# Shaping a nanobody against a YCII-related protein

A surface that mixes acidic side chains, exposed backbone and small hydrophobic patches poses a chemical problem: a binder must replace the water around polar groups while fitting the nonpolar ones. Our target, a YCII-related domain-containing protein from Paraburkholderia, offers such a site. All structures and outcomes here come from computation, and no affinity has been measured.

Target sequence: MASNVRERLAGLLGLPLFAILSSDVEDPQVLEPHLNDHLDYMIGLEKHGLLFGSGPFKNSRGHLTGGGLTIVRAPTFEDARRLAEQDPFVKNGLRTFDVRSWTLSEGSLTLTISFSDQSVKVV

Starting nanobody: QVQLVESGGGVVQPGRSLRLSCAASGSISSFNYIGWYRQAPGKQRELVASIKVSTGETNYADSVKGRFTISRDNSKNTMYLQMNSLKPEDTAVYYCYATRVRRLPSGTDLIKFYWGQGTQVTVSS

Predicted structure:
Amino acid sequence: MASNVRERLAGLLGLPLFAILSSDVEDPQVLEPHLNDHLDYMIGLEKHGLLFGSGPFKNSRGHLTGGGLTIVRAPTFEDARRLAEQDPFVKNGLRTFDVRSWTLSEGSLTLTISFSDQSVKVV
Amino acid sequence: QVQLVESGGGVVQPGRSLRLSCAASGSISSFNYIGWYRQAPGKQRELVASIKVSTGETNYADSVKGRFTISRDNSKNTMYLQMNSLKPEDTAVYYCYATRVRRLPSGTDLIKFYWGQGTQVTVSS
Repeated sequence: MASNVRERLAGLLGLPLFAILSSDVEDPQVLEPHLNDHLDYMIGLEKHGLLFGSGPFKNSRGHLTGGGLTIVRAPTFEDARRLAEQDPFVKNGLRTFDVRSWTLSEGSLTLTISFSDQSVKVV
Repeated sequence: QVQLVESGGGVVQPGRSLRLSCAASGSISSFNYIGWYRQAPGKQRELVASIKVSTGETNYADSVKGRFTISRDNSKNTMYLQMNSLKPEDTAVYYCYATRVRRLPSGTDLIKFYWGQGTQVTVSS
């Protein structure tokens, strides 16, 4: 009943991840010469199974801020920090970051697989 | 008001050297990164060399490693780029730059860039 809040919390997904929150840049065009290296870094994380997901931030007017959120699979804060430090944006002083422990507990993901064209749609 | 002023550009023959200087209006110890970008005609601006101010750690573009050396003199608030063994491919406008990290009220960091006006380097036979 109400005394079982701990049981309800224990029943959640409880997937331990790390959120890497990246800085904004006043003039995001400065990132452009470094984008290919940054994408190689992100694809490398994905290929090694370390990237849960990533995406850029937009401001209230819909413009990219130069910052973003990167969610990684890592066993410790130090390991997550080490991954964040490998980002070419960080190495070139175009990005700072904060690391936070983030436990994925609630939410849903729906996959639609269409047999007629062998496609996958994620919602 | 941050002002960065480059000097030392010019026309030189291949294989020669130039030394660029960049004087800052304030203390370069207060920046996060300092360094040099360049832009050749019709090309994207590219990083040449940088110093992480807090550690002194340097970074160089692959195309200039072993030929260019970045340095600083904190007492003169000046950074330098020593360019040796210059090639025609090094022809560009060279910009010194500096960054600061500003904490926004939201708690998010913002990276601010400051640029010099640029100095032309031409390497021609």

Numbering is sequential along each chain, rather than by an antibody scheme. Each candidate mutates the binder and is compared with the best design so far.

## CDR3 along the target's 23–26 loop

We begin with p.Leu110Asn/p.Phe113Val. Leu110 rests on target Asp24, Val25 and Glu26, and Phe113 on target Val30 and Leu94. The candidate presumably binds on par with the start, which we keep. Asn110 hydrogen-bonds to Glu26 and binder Arg102 gains a salt bridge there, perhaps offsetting lost packing on Val25.

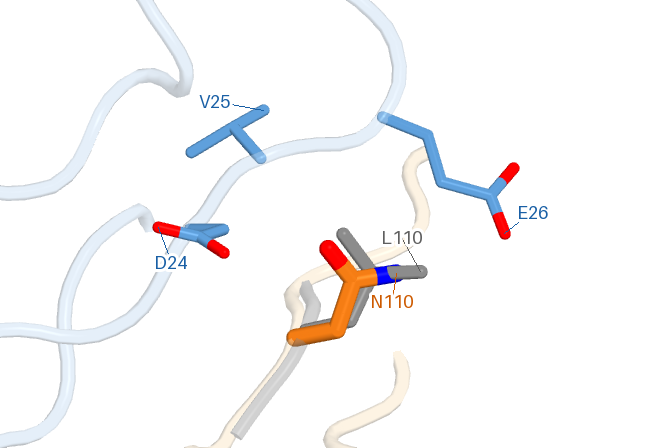
The p.Leu110Asn mutation beside target Asp24, Val25 and Glu26, with the old side chain gray, the new orange and the target blue. Each close-up shows one of several predicted models, with close polar atoms joined by dashes; some don't hold up in repeat predictions, and the text doesn't count them.

In p.Tyr33Trp/p.Ile111Val, the original tyrosine touches target Asn92 and Gly93, while the isoleucine covers target Ser23 and Val25 and pairs its backbone with Asp24 and Glu26. Predicted binding deteriorates. Trp33 reaches target Lys91, but Val111 trades its packing for target Leu94 and Arg95, possibly a poorer fit.

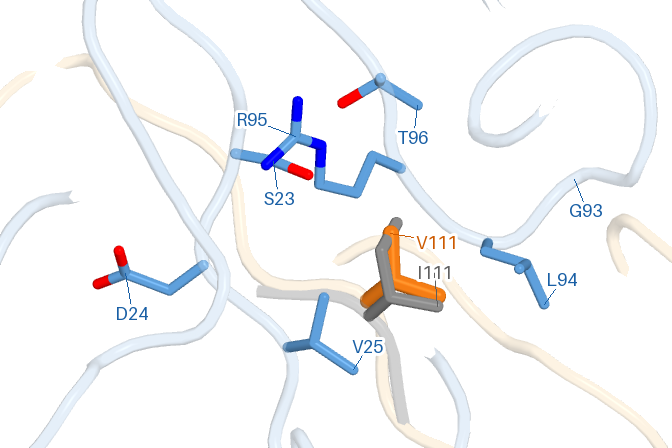
The p.Ile111Val mutation near target Ser23, Val25, Leu94 and Arg95.

Next comes p.Asp109His/p.Leu110His. Asp109 hydrogen-bonds to target Thr96 and the Asp24 backbone; Leu110 lies along the same loop. The computed verdict is a large loss. No reliable complex emerges, so we can only suspect that neighbouring imidazoles fit poorly.

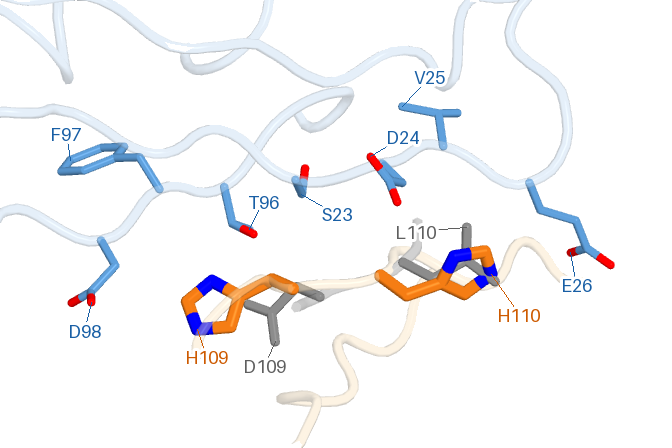
The p.Asp109His/p.Leu110His pair near target Asp24, Glu26 and Thr96.

## CDR1, CDR2 and the flanks of CDR3

With p.Tyr33Trp/p.Leu104Arg, we replace the tyrosine on target Asn92 and Gly93 and a leucine that grazes target Asp24. The complex is expected to form more readily, and both mutations carry forward. Trp33 adds Lys91, and Arg104 forms a salt bridge with Asp24. Since Trp33 also appeared in a losing candidate, charge pairing is the likelier explanation.

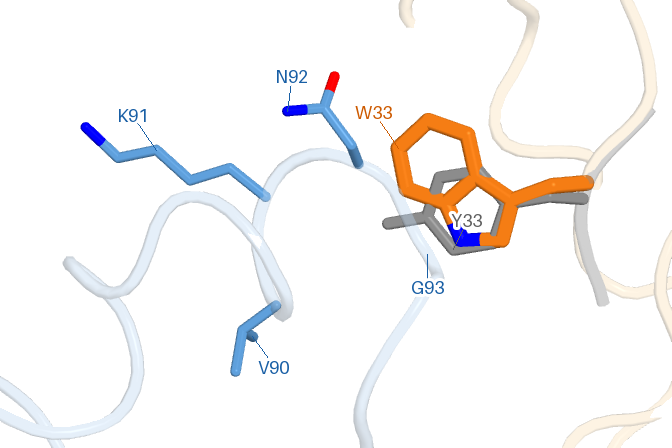
The p.Tyr33Trp mutation beside target Lys91, Asn92 and Gly93.

Consider p.Asn59Trp/p.Asp109Tyr. Asn59 now only brushes target Lys91, while Asp109 holds target Asp24 and Thr96. The predicted effect is strongly detrimental. The model cannot place the binder confidently, and either bulky ring could be responsible.

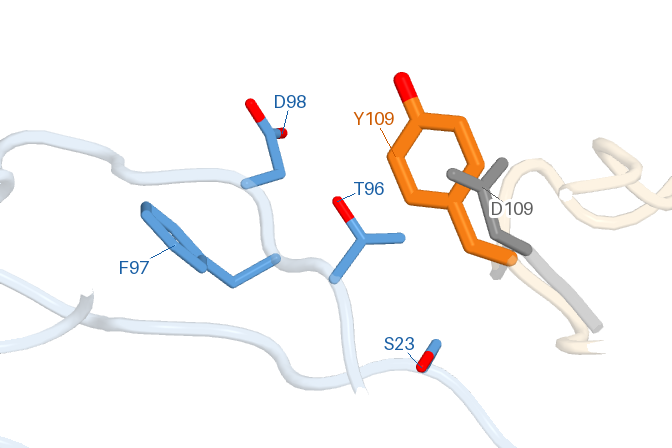
The p.Asp109Tyr mutation near target Ser23, Thr96 and Asp98.

The candidate p.Thr99Ser/p.Asp109Tyr/p.Ile111Ser/p.Phe113Leu alters a marginal contact with target Gly93, the Thr96 hydrogen bond, and both residues touching target Leu94. Our model estimates greatly diminished binding. The backbone pairing survives, but Tyr109 lacks the Thr96 bond and Ser111 leaves Leu94. New hydrogen bonds from the serines apparently cannot compensate.

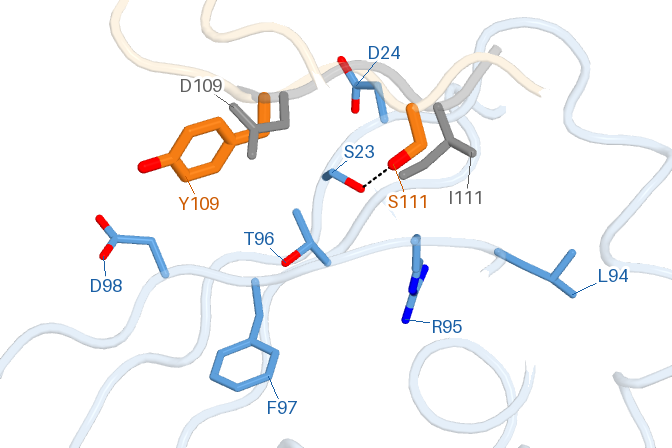
The p.Ile111Ser/p.Asp109Tyr mutations near target Ser23, Leu94, Thr96 and Asp98.

## The stretch facing target Asp24 to Val30

In p.Lys112Arg/p.Phe113Lys, the original lysine forms a salt bridge with target Glu26, and the phenylalanine covers target Val30 and Leu94. This presumably makes a far inferior binder. Its position is unresolved, though a charge on that hydrophobic patch is plausibly costly.

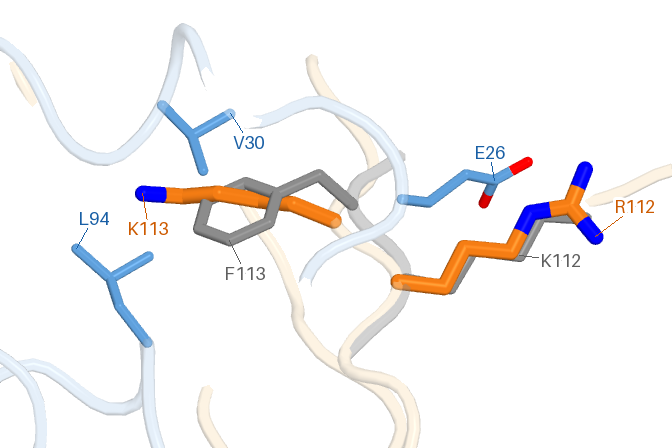
The p.Phe113Lys/p.Lys112Arg pair near target Glu26, Val30 and Leu94.

Now take p.Ile111Val/p.Phe113Leu. Ile111 sits against target Ser23, Val25, Leu94 and Arg95, and Phe113 against Val30 and Leu94. Modelled binding weakens. Leu113 keeps its partners, but Val111 again misses Ser23, suggesting that isoleucine's extra carbon fills useful space.

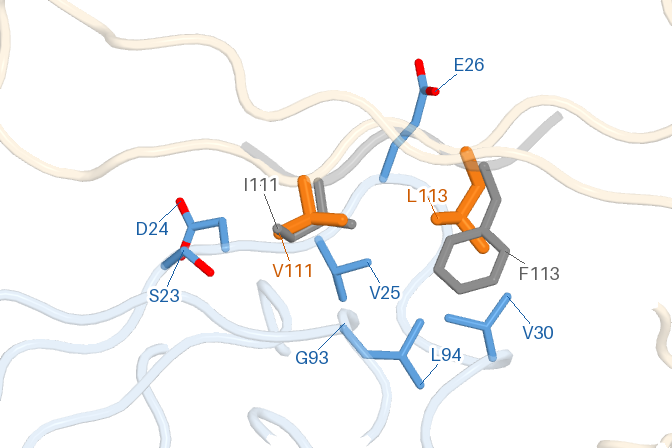
The p.Ile111Val/p.Phe113Leu pair near target Ser23, Val25, Val30 and Leu94.

The pair p.Asp109Thr/p.Leu110Lys changes the partner of target Thr96 and the leucine across target Asp24 to Glu26. The prediction is a large loss. Lys110 packs there without forming a salt bridge, and Thr109, perhaps too short, loses the Thr96 bond. Nearby opposite charges do not guarantee an ion pair.

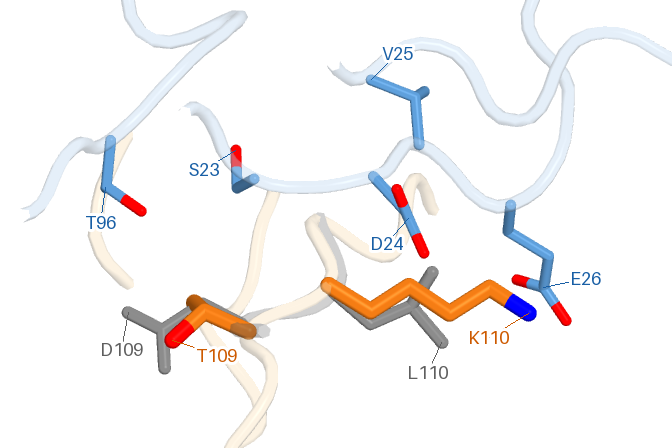
The p.Leu110Lys/p.Asp109Thr pair near target Asp24, Glu26 and Thr96.

In p.Trp33Arg/p.Thr108Gln/p.Asp109Asn/p.Lys112Ile, the outgoing residues respectively cover target Lys91 to Gly93, skim Ser22 to Asp24, bond to Thr96 and pair with Glu26. The complex should form less readily, according to the model. Asn109 preserves aspartate's hydrogen bonds, and Gln108 adds bonds to Ser22 and Asp24. Losing the Lys91 contact and the Glu26 salt bridge may outweigh these.

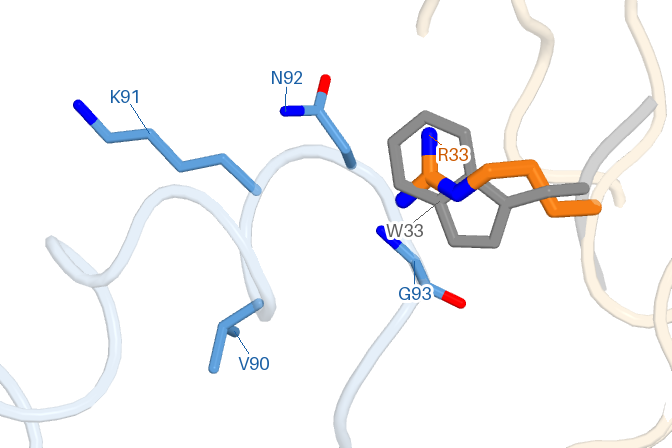
The p.Trp33Arg mutation near target Lys91, Asn92 and Gly93.

With p.Asp109Tyr/p.Leu110Ala, we revisit the hydrogen bond to target Thr96 and the packing on target Asp24 to Glu26. The computed effect is severely detrimental. No dependable structure results, but every candidate with Tyr109 has fared badly, which implicates the ring.

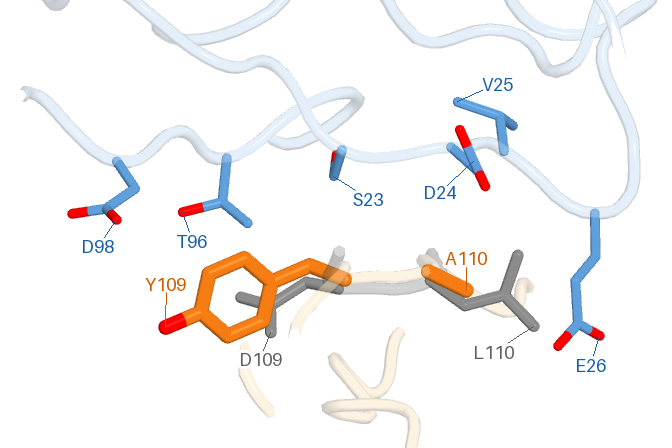
The p.Asp109Tyr/p.Leu110Ala pair near target Asp24, Val25 and Thr96.

## Between the target's loops

The mutations p.Arg104His/p.Ile111Tyr replace the salt-bridge partner of target Asp24 and the isoleucine between target Val25 and Leu94. Our model estimates sharply reduced binding, and settles on no arrangement. Histidine is mostly uncharged, and tyrosine may crowd the space.

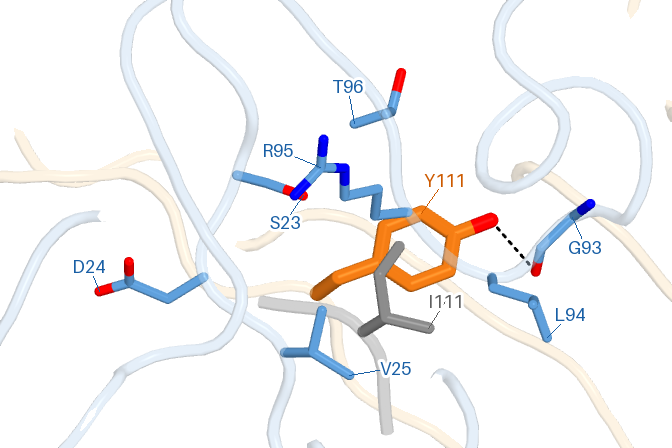
The p.Ile111Tyr mutation near target Ser23, Val25, Leu94 and Arg95.

In p.Arg104Ser/p.Thr108Asn/p.Leu110Phe/p.Ile111Phe, all the original residues meet target Asp24, Thr108 only faintly. The candidate is presumably far inferior. Without a trustworthy complex, we cannot separate the lost charge from the added bulk.

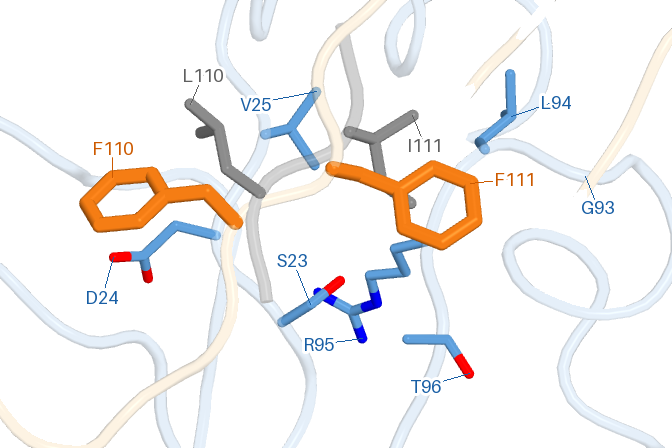
The p.Ile111Phe/p.Leu110Phe mutations near target Asp24, Val25 and Leu94.

Next, p.Trp33Leu/p.Ile111His changes the ring on target Lys91 to Gly93 and the isoleucine beside target Val25. Predicted binding deteriorates steeply. The geometry is uncertain, although another ring at 111 fits the idea of limited room.

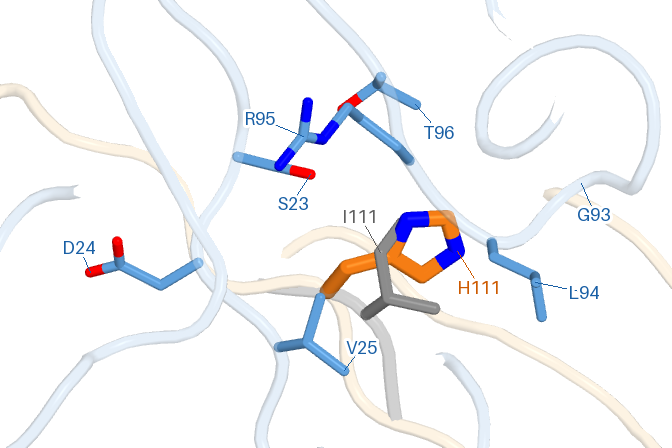
The p.Ile111His mutation near target Ser23, Val25 and Leu94.

The pair p.Trp33Ala/p.Leu110Met alters the packing on target Lys91 to Gly93 and on Asp24 to Glu26. The model calls a heavy loss and offers no credible placement. Methionine resembles leucine, so removing the ring seems the likelier cause.

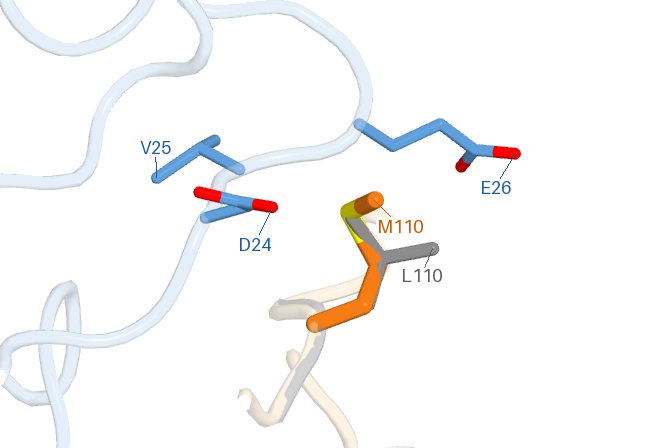
The p.Leu110Met mutation beside target Asp24, Val25 and Glu26.

## Around target Thr96 and Val30

In p.Val101Gly/p.Phe113Pro, the valine rests on target Thr96 and the phenylalanine on target Val30 and Leu94. The complex is predicted to form far less readily, and its structure is unclear. Glycine loosens a backbone and proline restricts it, so either might distort CDR3.

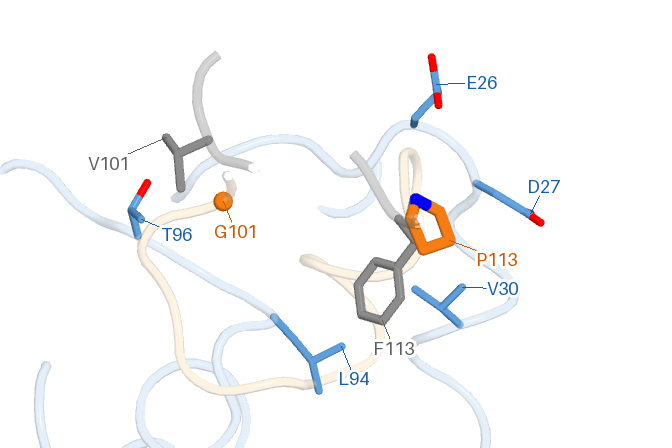
The p.Phe113Pro/p.Val101Gly variant laid onto the earlier design's pose, near target Val30, Leu94 and Thr96.

Consider p.Asn32Tyr/p.Trp33Phe/p.Thr108Gln/p.Phe113Val. Asn32 has no lasting contact, Trp33 covers target Lys91 to Gly93, Thr108 skims target Ser22 to Asp24, and Phe113 meets target Val30 and Leu94. The predicted effect is favorable, and all four carry forward. Tyr32 packs on target Gly93 and Thr96 and hydrogen-bonds to the Arg95 backbone. Phe33 retains tryptophan's partners, Gln108 meets target Ser23 and Phe57, and Val113 keeps Val30. Binder Tyr97 and Thr99 also gain bonds to target backbone. This broader coverage probably outweighs the loss of Lys112's salt bridge, though no mutation is isolated.

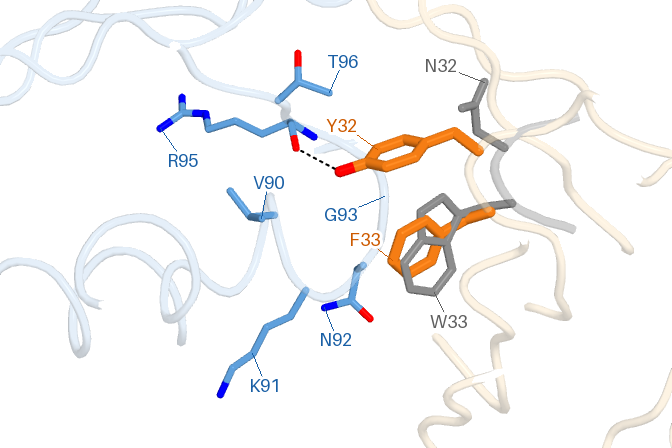
The p.Trp33Phe/p.Asn32Tyr mutations near target Lys91, Gly93, Arg95 and Thr96.

In p.Val101Ala/p.Pro105Ser, Val101 touches target Thr96, while Pro105 has no persistent partner. Our model estimates improved binding, so both are kept. Ala101 scarcely reaches Thr96 and Ser105 stays free, so direct contacts do not explain the gain. The loop may settle differently: binder Arg103 now forms a salt bridge with target Asp98, and Lys112 regains its bridge with Glu26.

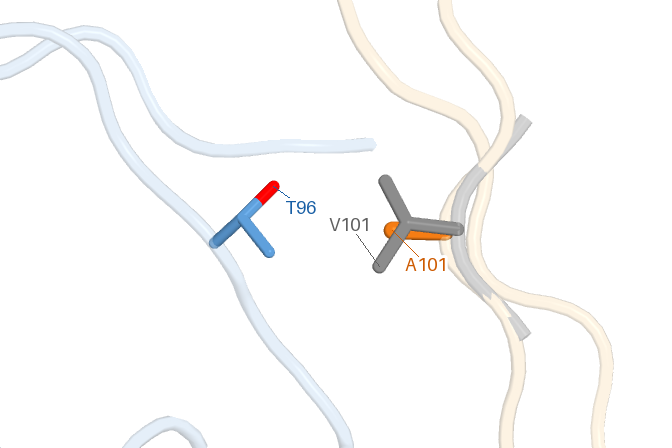
The p.Val101Ala mutation beside target Thr96.

## What this surface asks of a binder

The best design overall has a confidently modelled interface and is predicted to bind far better than the start. It carries p.Asn32Tyr/p.Tyr33Phe/p.Val101Ala/p.Leu104Arg/p.Pro105Ser/p.Thr108Gln/p.Phe113Val.

Final nanobody: QVQLVESGGGVVQPGRSLRLSCAASGSISSFYFIGWYRQAPGKQRELVASIKVSTGETNYADSVKGRFTISRDNSKNTMYLQMNSLKPEDTAVYYCYATRARRRSSGQDLIKVYWGQGTQVTVSS

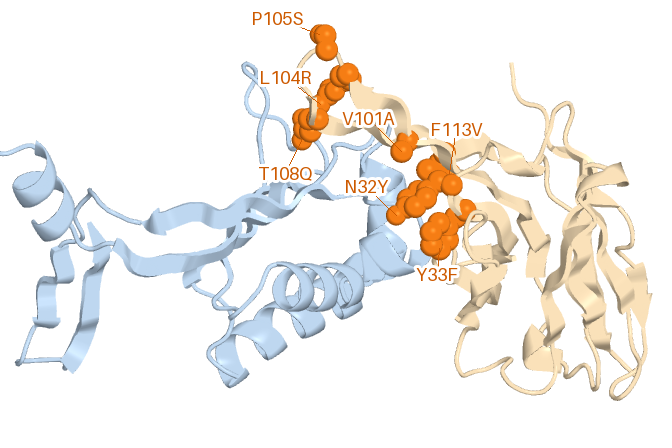
The whole final complex, with the target pale blue, the binder pale orange and side chains that differ from the start as orange spheres.

The predictions favor a CDR3 whose backbone pairs with target Asp24 and Glu26 through binder positions 109 and 111. They favor aspartate at 109 to reach target Thr96, leucine at 110, and isoleucine at 111 between the target's loops. Around this core, binder Arg103, Arg104 and Lys112 meet target Asp98, Asp24 and Glu26, respectively. Aromatic rings at binder 32 and 33 cover the target's 91–96 region, and valine suffices at 113 against target Val30.

Although the mutations were always tested in combination, the predictions argue against rings at 109 or 111, a smaller side chain at 111, a nonaromatic residue at 33, and lysine or proline at 113.